# Mutating a nanobody against a tetratricopeptide repeat protein

The target was a tetratricopeptide repeat protein from Gammaproteobacteria.

Target sequence: VEIAHFYCVLALQAMGSDDLDRVMSLLKRADAADKQCARVSIMFGRIYMAQNDYAKAAESLQRVLSQDKELVSETLPMLQECYTHLPE

Starting nanobody, numbered sequentially: EVQLVESGGGQVETGGSLRLSCQASGSLFTILKVAWFRQRPGKEREFVATIDFLMDIITYGSSVKGRFTISRDNAKSTVYLQMNSLKPEDTAVYYCYAKQLGTSSWGQGTQVTVSS

In silico complex, binder last:
Amino acid sequence: VEIAHFYCVLALQAMGSDDLDRVMSLLKRADAADKQCARVSIMFGRIYMAQNDYAKAAESLQRVLSQDKELVSETLPMLQECYTHLPE
Amino acid sequence: EVQLVESGGGQVETGGSLRLSCQASGSLFTILKVAWFRQRPGKEREFVATIDFLMDIITYGSSVKGRFTISRDNAKSTVYLQMNSLKPEDTAVYYCYAKQLGTSSWGQGTQVTVSS
């Protein structure tokens, strides 16, 4: 959790420099450090939404529902937005 | 990109309080952080406070730390700036700023006037 938190902080700093490759690398390290960290999944979701990759965004955000029930209310509107852009 | 609309400005006496709101519309879920800046008469725009949208990490400018509080309400898509113990030096146009991946947006500003 604390190691994943550390990588998330570094990823936020890299976003300030618009260095997307570094952001994604750091988030992957954060995910590897803690597969249950909902904030990592939320950050992946937001980045994929910014790239209009709503399928990957939805996949990432769905993980939050099982990772942290206290973040469900924040996550559901994002999932709904993703689904408006997907076939089905 | 998002559109930002500030509100809550106005006149208040020294020592008073105001709460500014920055309401976002558009592609809200691409916002990475929101900040407040201000431009005092005859001065350059200066940083006031920021909050990131992942971990809620908050930073304040030294002149407002301890008096101003930034917060957000996800349900209303709104970021607030609670300004307490206001001083005449806080008189300025206050601007909301949002950073998104690869771009940024500014609001139109709201006037805050603190009288002696």

Every structure and outcome here was computed, and nothing was measured in a lab.

## Phe53Ile

The first mutant replaced an aromatic ring in the binder's CDR2 loop with a branched side chain. The starting design, the initial baseline, could not be placed reliably on the target, so Phe53 had no known partners. Phe53Ile was predicted to bind less tightly than the baseline. Its placement was also uncertain, leaving no contacts to explain the drop.

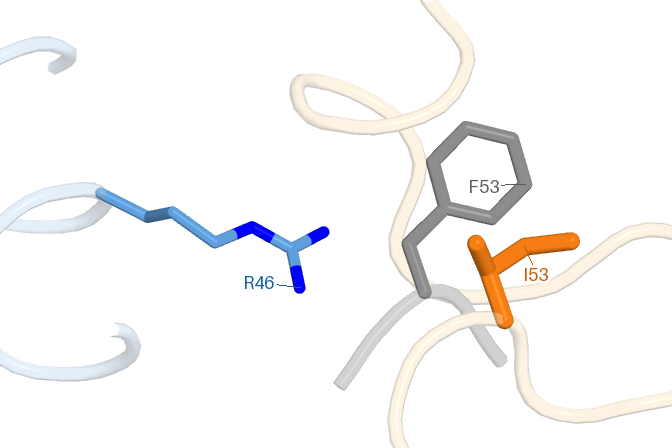
Phe53Ile near target Arg46, with the old side chain in gray, the new one in orange and target residues in blue. Dashes in these pictures mark polar contacts in a single prediction; some don't hold up in repeat predictions, and the text doesn't count them.

## Met55Asn

Met55, another CDR2 residue without established partners, became a small, polar asparagine. This lowered the predicted affinity. The pose stayed unresolved, so a preference for hydrophobic side chains here was only a guess.

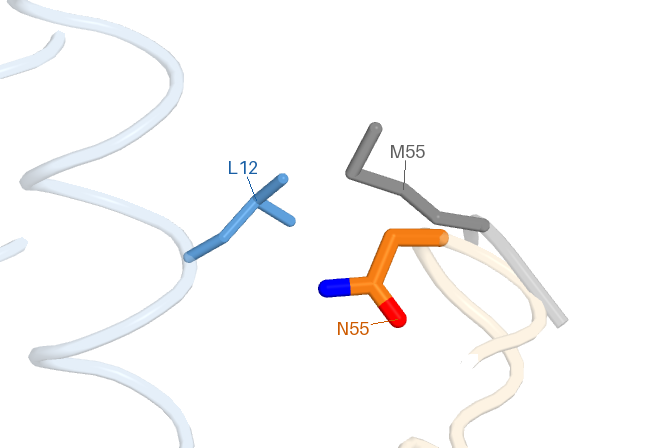
Met55Asn near target Leu12, with the old binder laid onto the new pose.

## Phe29Trp

In CDR1, Phe29 also had no defined contacts, and tryptophan enlarged its ring system. The modelled interface came out more stable, and this mutant became the baseline. The binder now had a credible pose, with Trp29 against the target's Met49, Met78 and Glu81. Flexible methionines mold well around aromatic rings, and the broader indole may have given the loop an anchor.

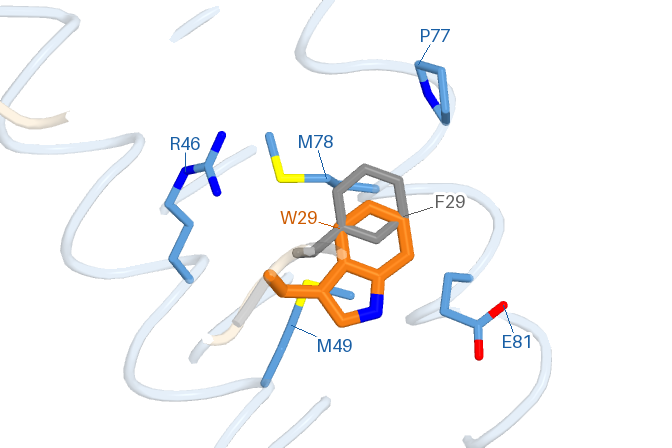
Phe29Trp with target Arg46, Met49, Pro77, Met78 and Glu81.

## Leu101Tyr

Leu101 in CDR3 rested against the target's Leu20 and Ile47. With tyrosine in its place, the binder underperformed the baseline in the prediction. It no longer docked convincingly, perhaps because a long, hydroxyl-tipped ring suited that aliphatic patch poorly.

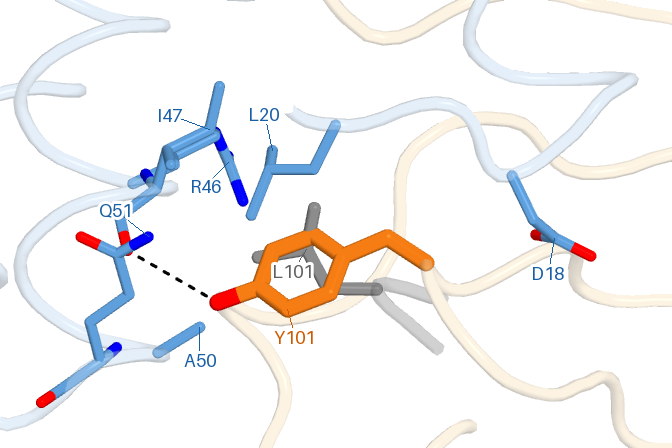
Leu101Tyr with target Asp18, Leu20, Arg46, Ile47, Ala50 and Gln51.

## Leu54Ile

Leu54 in CDR2 nestled among the target's Cys8, Leu12, Leu27 and Met43. When it became isoleucine, the predicted grip loosened and the pose turned uncertain. The two residues are equally large and similarly greasy, so shape was the likely issue: isoleucine branches closer to the backbone.

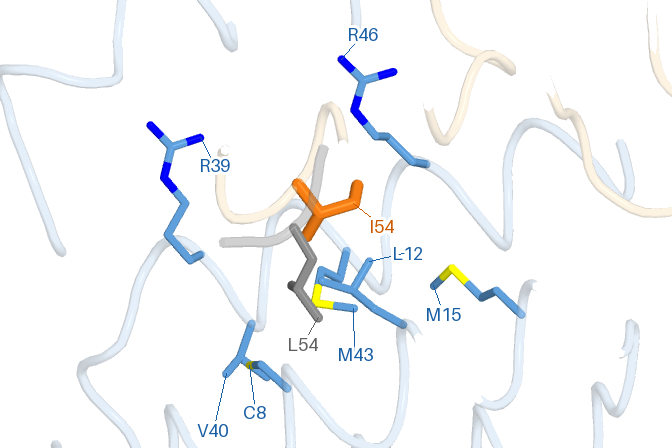
Leu54Ile with target Cys8, Leu12, Met15, Arg39, Val40, Met43 and Arg46.

## Asp52Leu and Lys99Met

This mutant made two charged residues hydrophobic. Asp52 in CDR2 lay against target Leu12, while Lys99 in CDR3 formed a salt bridge with target Asp18. The pair was expected to bind far less tightly than the baseline, and no dependable pose emerged. Methionine cannot form that salt bridge, but the change at 52 could have mattered as much.

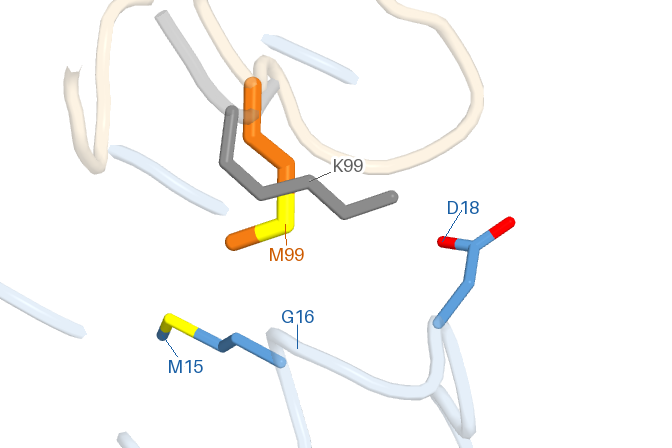
Lys99Met with target Met15, Gly16 and Asp18.

## Ile31Trp

Ile31 in CDR1 only grazed target Arg46. Swapping it for tryptophan reduced the computed affinity and left the docking in doubt. The contacts offered no explanation for the loss.

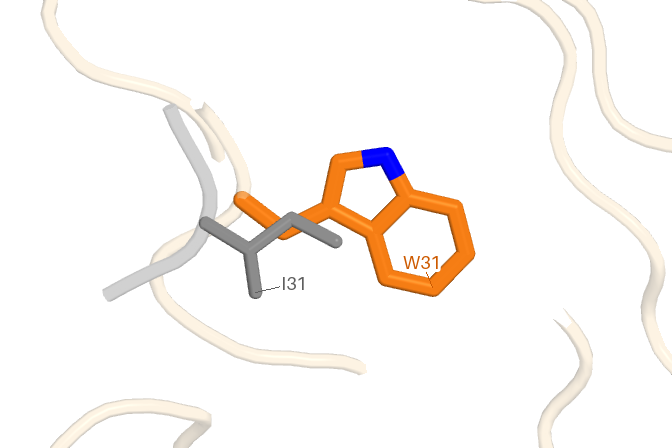
Ile31Trp, with no target residue close enough to be drawn.

## Asp56Thr

Asp56 in CDR2 formed a salt bridge with target Arg39, and threonine removed its charge. The resulting interface was predicted to be less stable. Thr56 found no lasting partner, while the binder's Met55 left target Val9 and picked up Arg39. That new packing apparently could not make up for the lost charge pair.

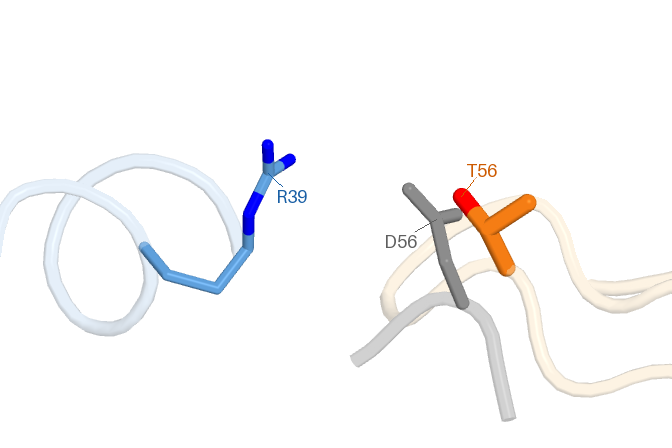
Asp56Thr with target Arg39.

## Thr30Ile and Gly102Ser

Thr30 in CDR1 sat against target Ala50, and Gly102 in CDR3 brushed target Asp18. With isoleucine and serine in these places, the binder was predicted to fall far short of the baseline. It lost any clear placement. Both mutations added bulk close to the target, so either might have crowded the interface.

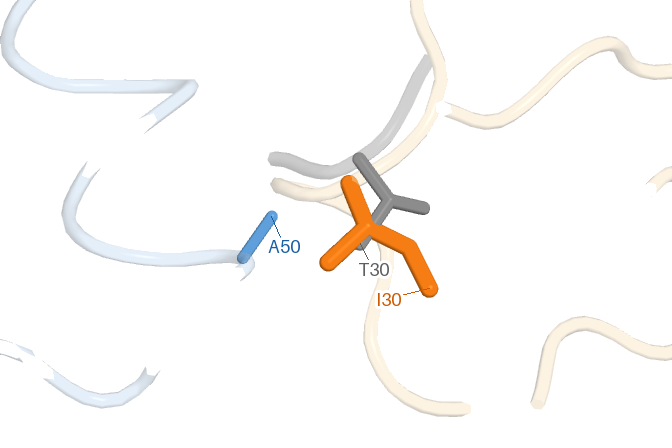
Thr30Ile with target Ala50.

## Leu28Pro

Leu28 in CDR1 made a backbone hydrogen bond to target Arg46. With proline there, the modelled grip tightened greatly, and this mutant became the baseline, keeping Trp29.

Pro28 itself made only glancing contact with Arg46, and the backbone hydrogen bond now came from neighboring Trp29. Over in CDR3, Gly102 gained a backbone hydrogen bond to target Asp18. Proline restricts the backbone, so it may have held CDR1 in a shape that seated the whole binder better.

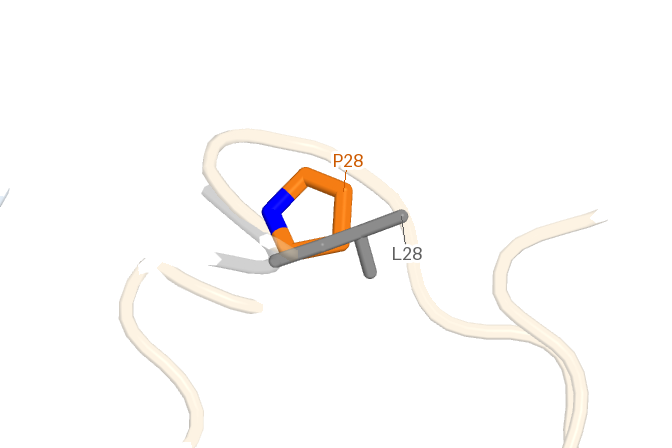
Leu28Pro, with no target residue close enough to be drawn.

## Ile57Glu

Ile57 in CDR2 lightly touched target Leu12. The glutamate mutant was predicted to bind less tightly than the baseline. Glu57 kept the same faint contact, so the contacts did not account for the result, although a charge beside a hydrophobic surface can be costly.

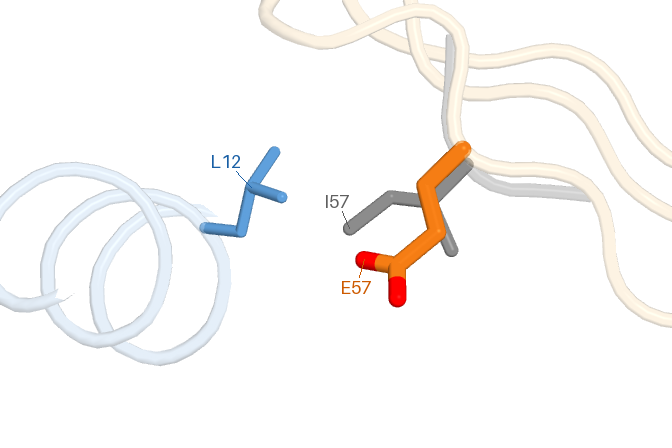
Ile57Glu with target Leu12.

## Trp29Ile

Trp29 lay against the target's Met49, Met78 and Glu81, with its backbone hydrogen-bonded to Arg46. Changing it to isoleucine cut the predicted affinity sharply.

Ile29 kept the hydrogen bond and both methionines, and leaned on Arg46, but it no longer reached Glu81. Elsewhere, the binder's Phe53 lost its contact with Arg46, and framework residue Arg72 lost its salt bridge to target Glu74. Since phenylalanine had also fared worse than tryptophan, this site seemed to reward the indole's full reach.

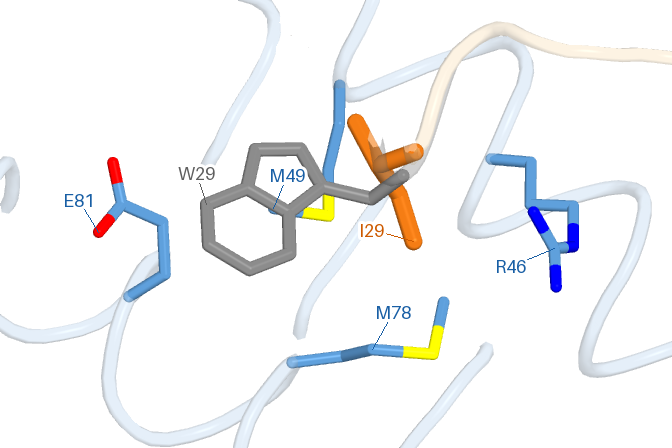
Trp29Ile with target Arg46, Met49, Met78 and Glu81.

## Met55Trp

In the baseline, Met55 ran along the target's His5, Cys8, Val9 and Leu12. After the switch to tryptophan, the computed interface was far less stable, with no trustworthy pose. A rigid double ring was probably too bulky for this helical surface. Together with the earlier asparagine result, that pointed to a medium-sized hydrophobic residue.

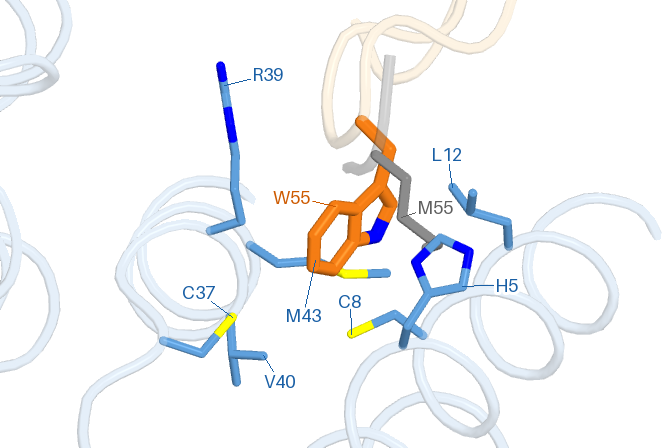
Met55Trp with target His5, Cys8, Leu12, Cys37, Arg39, Val40 and Met43.

## Leu54Phe and Met55Leu

These CDR2 neighbors shared the target's Cys8 and Leu12, with Leu54 also touching Leu27 and Met43, and Met55 also touching His5 and Val9. With phenylalanine at 54 and leucine at 55, the binder was predicted to outperform the baseline. Both mutations were carried forward alongside Pro28 and Trp29.

Phe54 kept all of leucine's partners and added target Met15, Arg39 and Val40, plus a backbone hydrogen bond to Arg39. Leu55 gave up His5 but held the rest. The ring may have filled the hydrophobic pocket more completely, though neither mutation was tested alone, so the credit belonged to the pair.

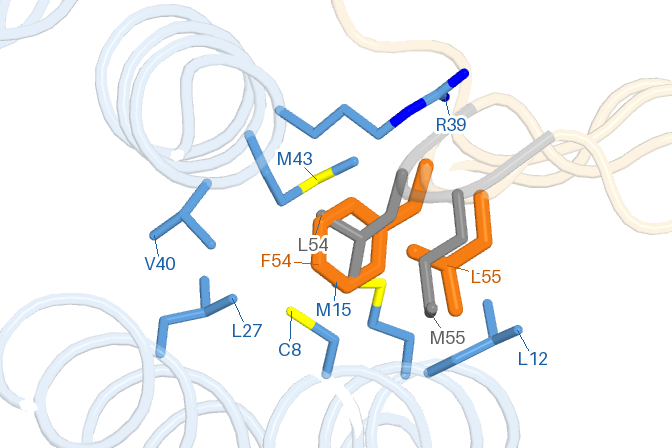
Leu54Phe and Met55Leu with target Cys8, Leu12, Met15, Leu27, Arg39, Val40 and Met43.

## Phe54Thr and Gly102Gln

Phe54 occupied the pocket around target Leu12 and Met43, and Gly102's backbone bonded to target Asp18. With threonine and glutamine substituted, the predicted grip loosened greatly and the binder's position became unclear. Small, polar threonine may have left the pocket underfilled, or glutamine may have disturbed CDR3. This mutant could not separate the two effects.

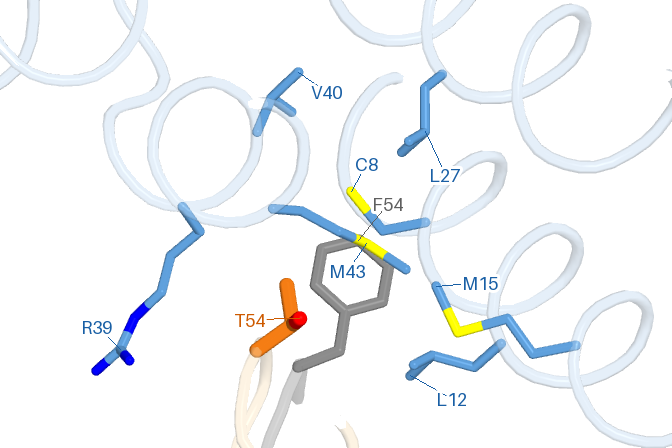
Phe54Thr with target Cys8, Leu12, Met15, Leu27, Arg39, Val40 and Met43.

## Phe53Val

Phe53 rested on target Arg46. The valine mutant was expected to bind far less tightly than the baseline.

Val53 still touched Arg46, and the binder's Ile31 gained a backbone hydrogen bond to it. However, Phe54 traded target Cys8 and Leu27 for Ile42 and Arg46, and the binder's Leu32 lost target Met43. Aromatic rings stack well on arginine, and Phe53 may also have kept its neighbor seated in the pocket. Isoleucine's earlier result fitted the same preference for a ring.

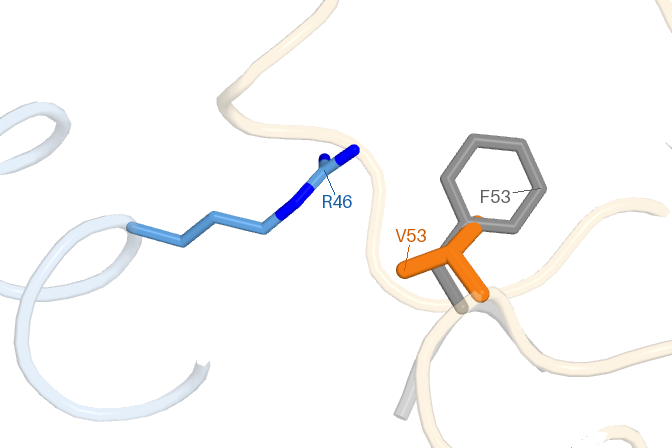
Phe53Val with target Arg46.

## What the target wants

The best design combined Leu28Pro, Phe29Trp, Leu54Phe and Met55Leu. It was predicted to bind far better than the starting nanobody, although confidence in its modelled interface was only moderate.

Final sequence: EVQLVESGGGQVETGGSLRLSCQASGSPWTILKVAWFRQRPGKEREFVATIDFFLDIITYGSSVKGRFTISRDNAKSTVYLQMNSLKPEDTAVYYCYAKQLGTSSWGQGTQVTVSS

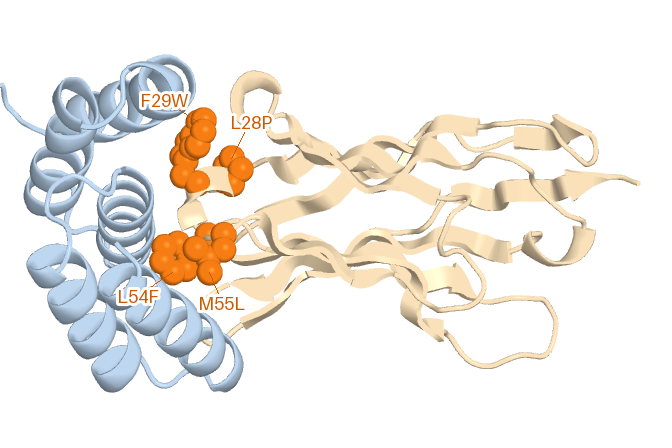
The whole final complex, with the target in pale blue, the binder in pale orange and the side chains that differ from the start as orange spheres.

The predictions favored hydrophobic anchors on the target's helices. In CDR1, that meant tryptophan at 29 against target Met49, Met78 and Glu81, with proline just before it. In CDR2, they favored phenylalanine at 53 on target Arg46, and the pairing of phenylalanine at 54, in the Leu12 and Met43 pocket, with leucine at 55 along Cys8, Val9 and Leu12. In CDR3, leucine at 101 was preferred to tyrosine beside target Leu20.

Polar contacts complemented these anchors. The predictions favored an acidic residue at 56 facing target Arg39. The best design also kept Lys99 and Gly102 on target Asp18, though both were only mutated in pairs, and its unmutated framework residues Arg72 and Asn74 engaged target Glu74.

The predictions argued against small branched residues at 29, 53 and 54, tryptophan at 31 or 55, asparagine at 55 and glutamate at 57. Extra bulk was favored only where the target appeared to have room for it.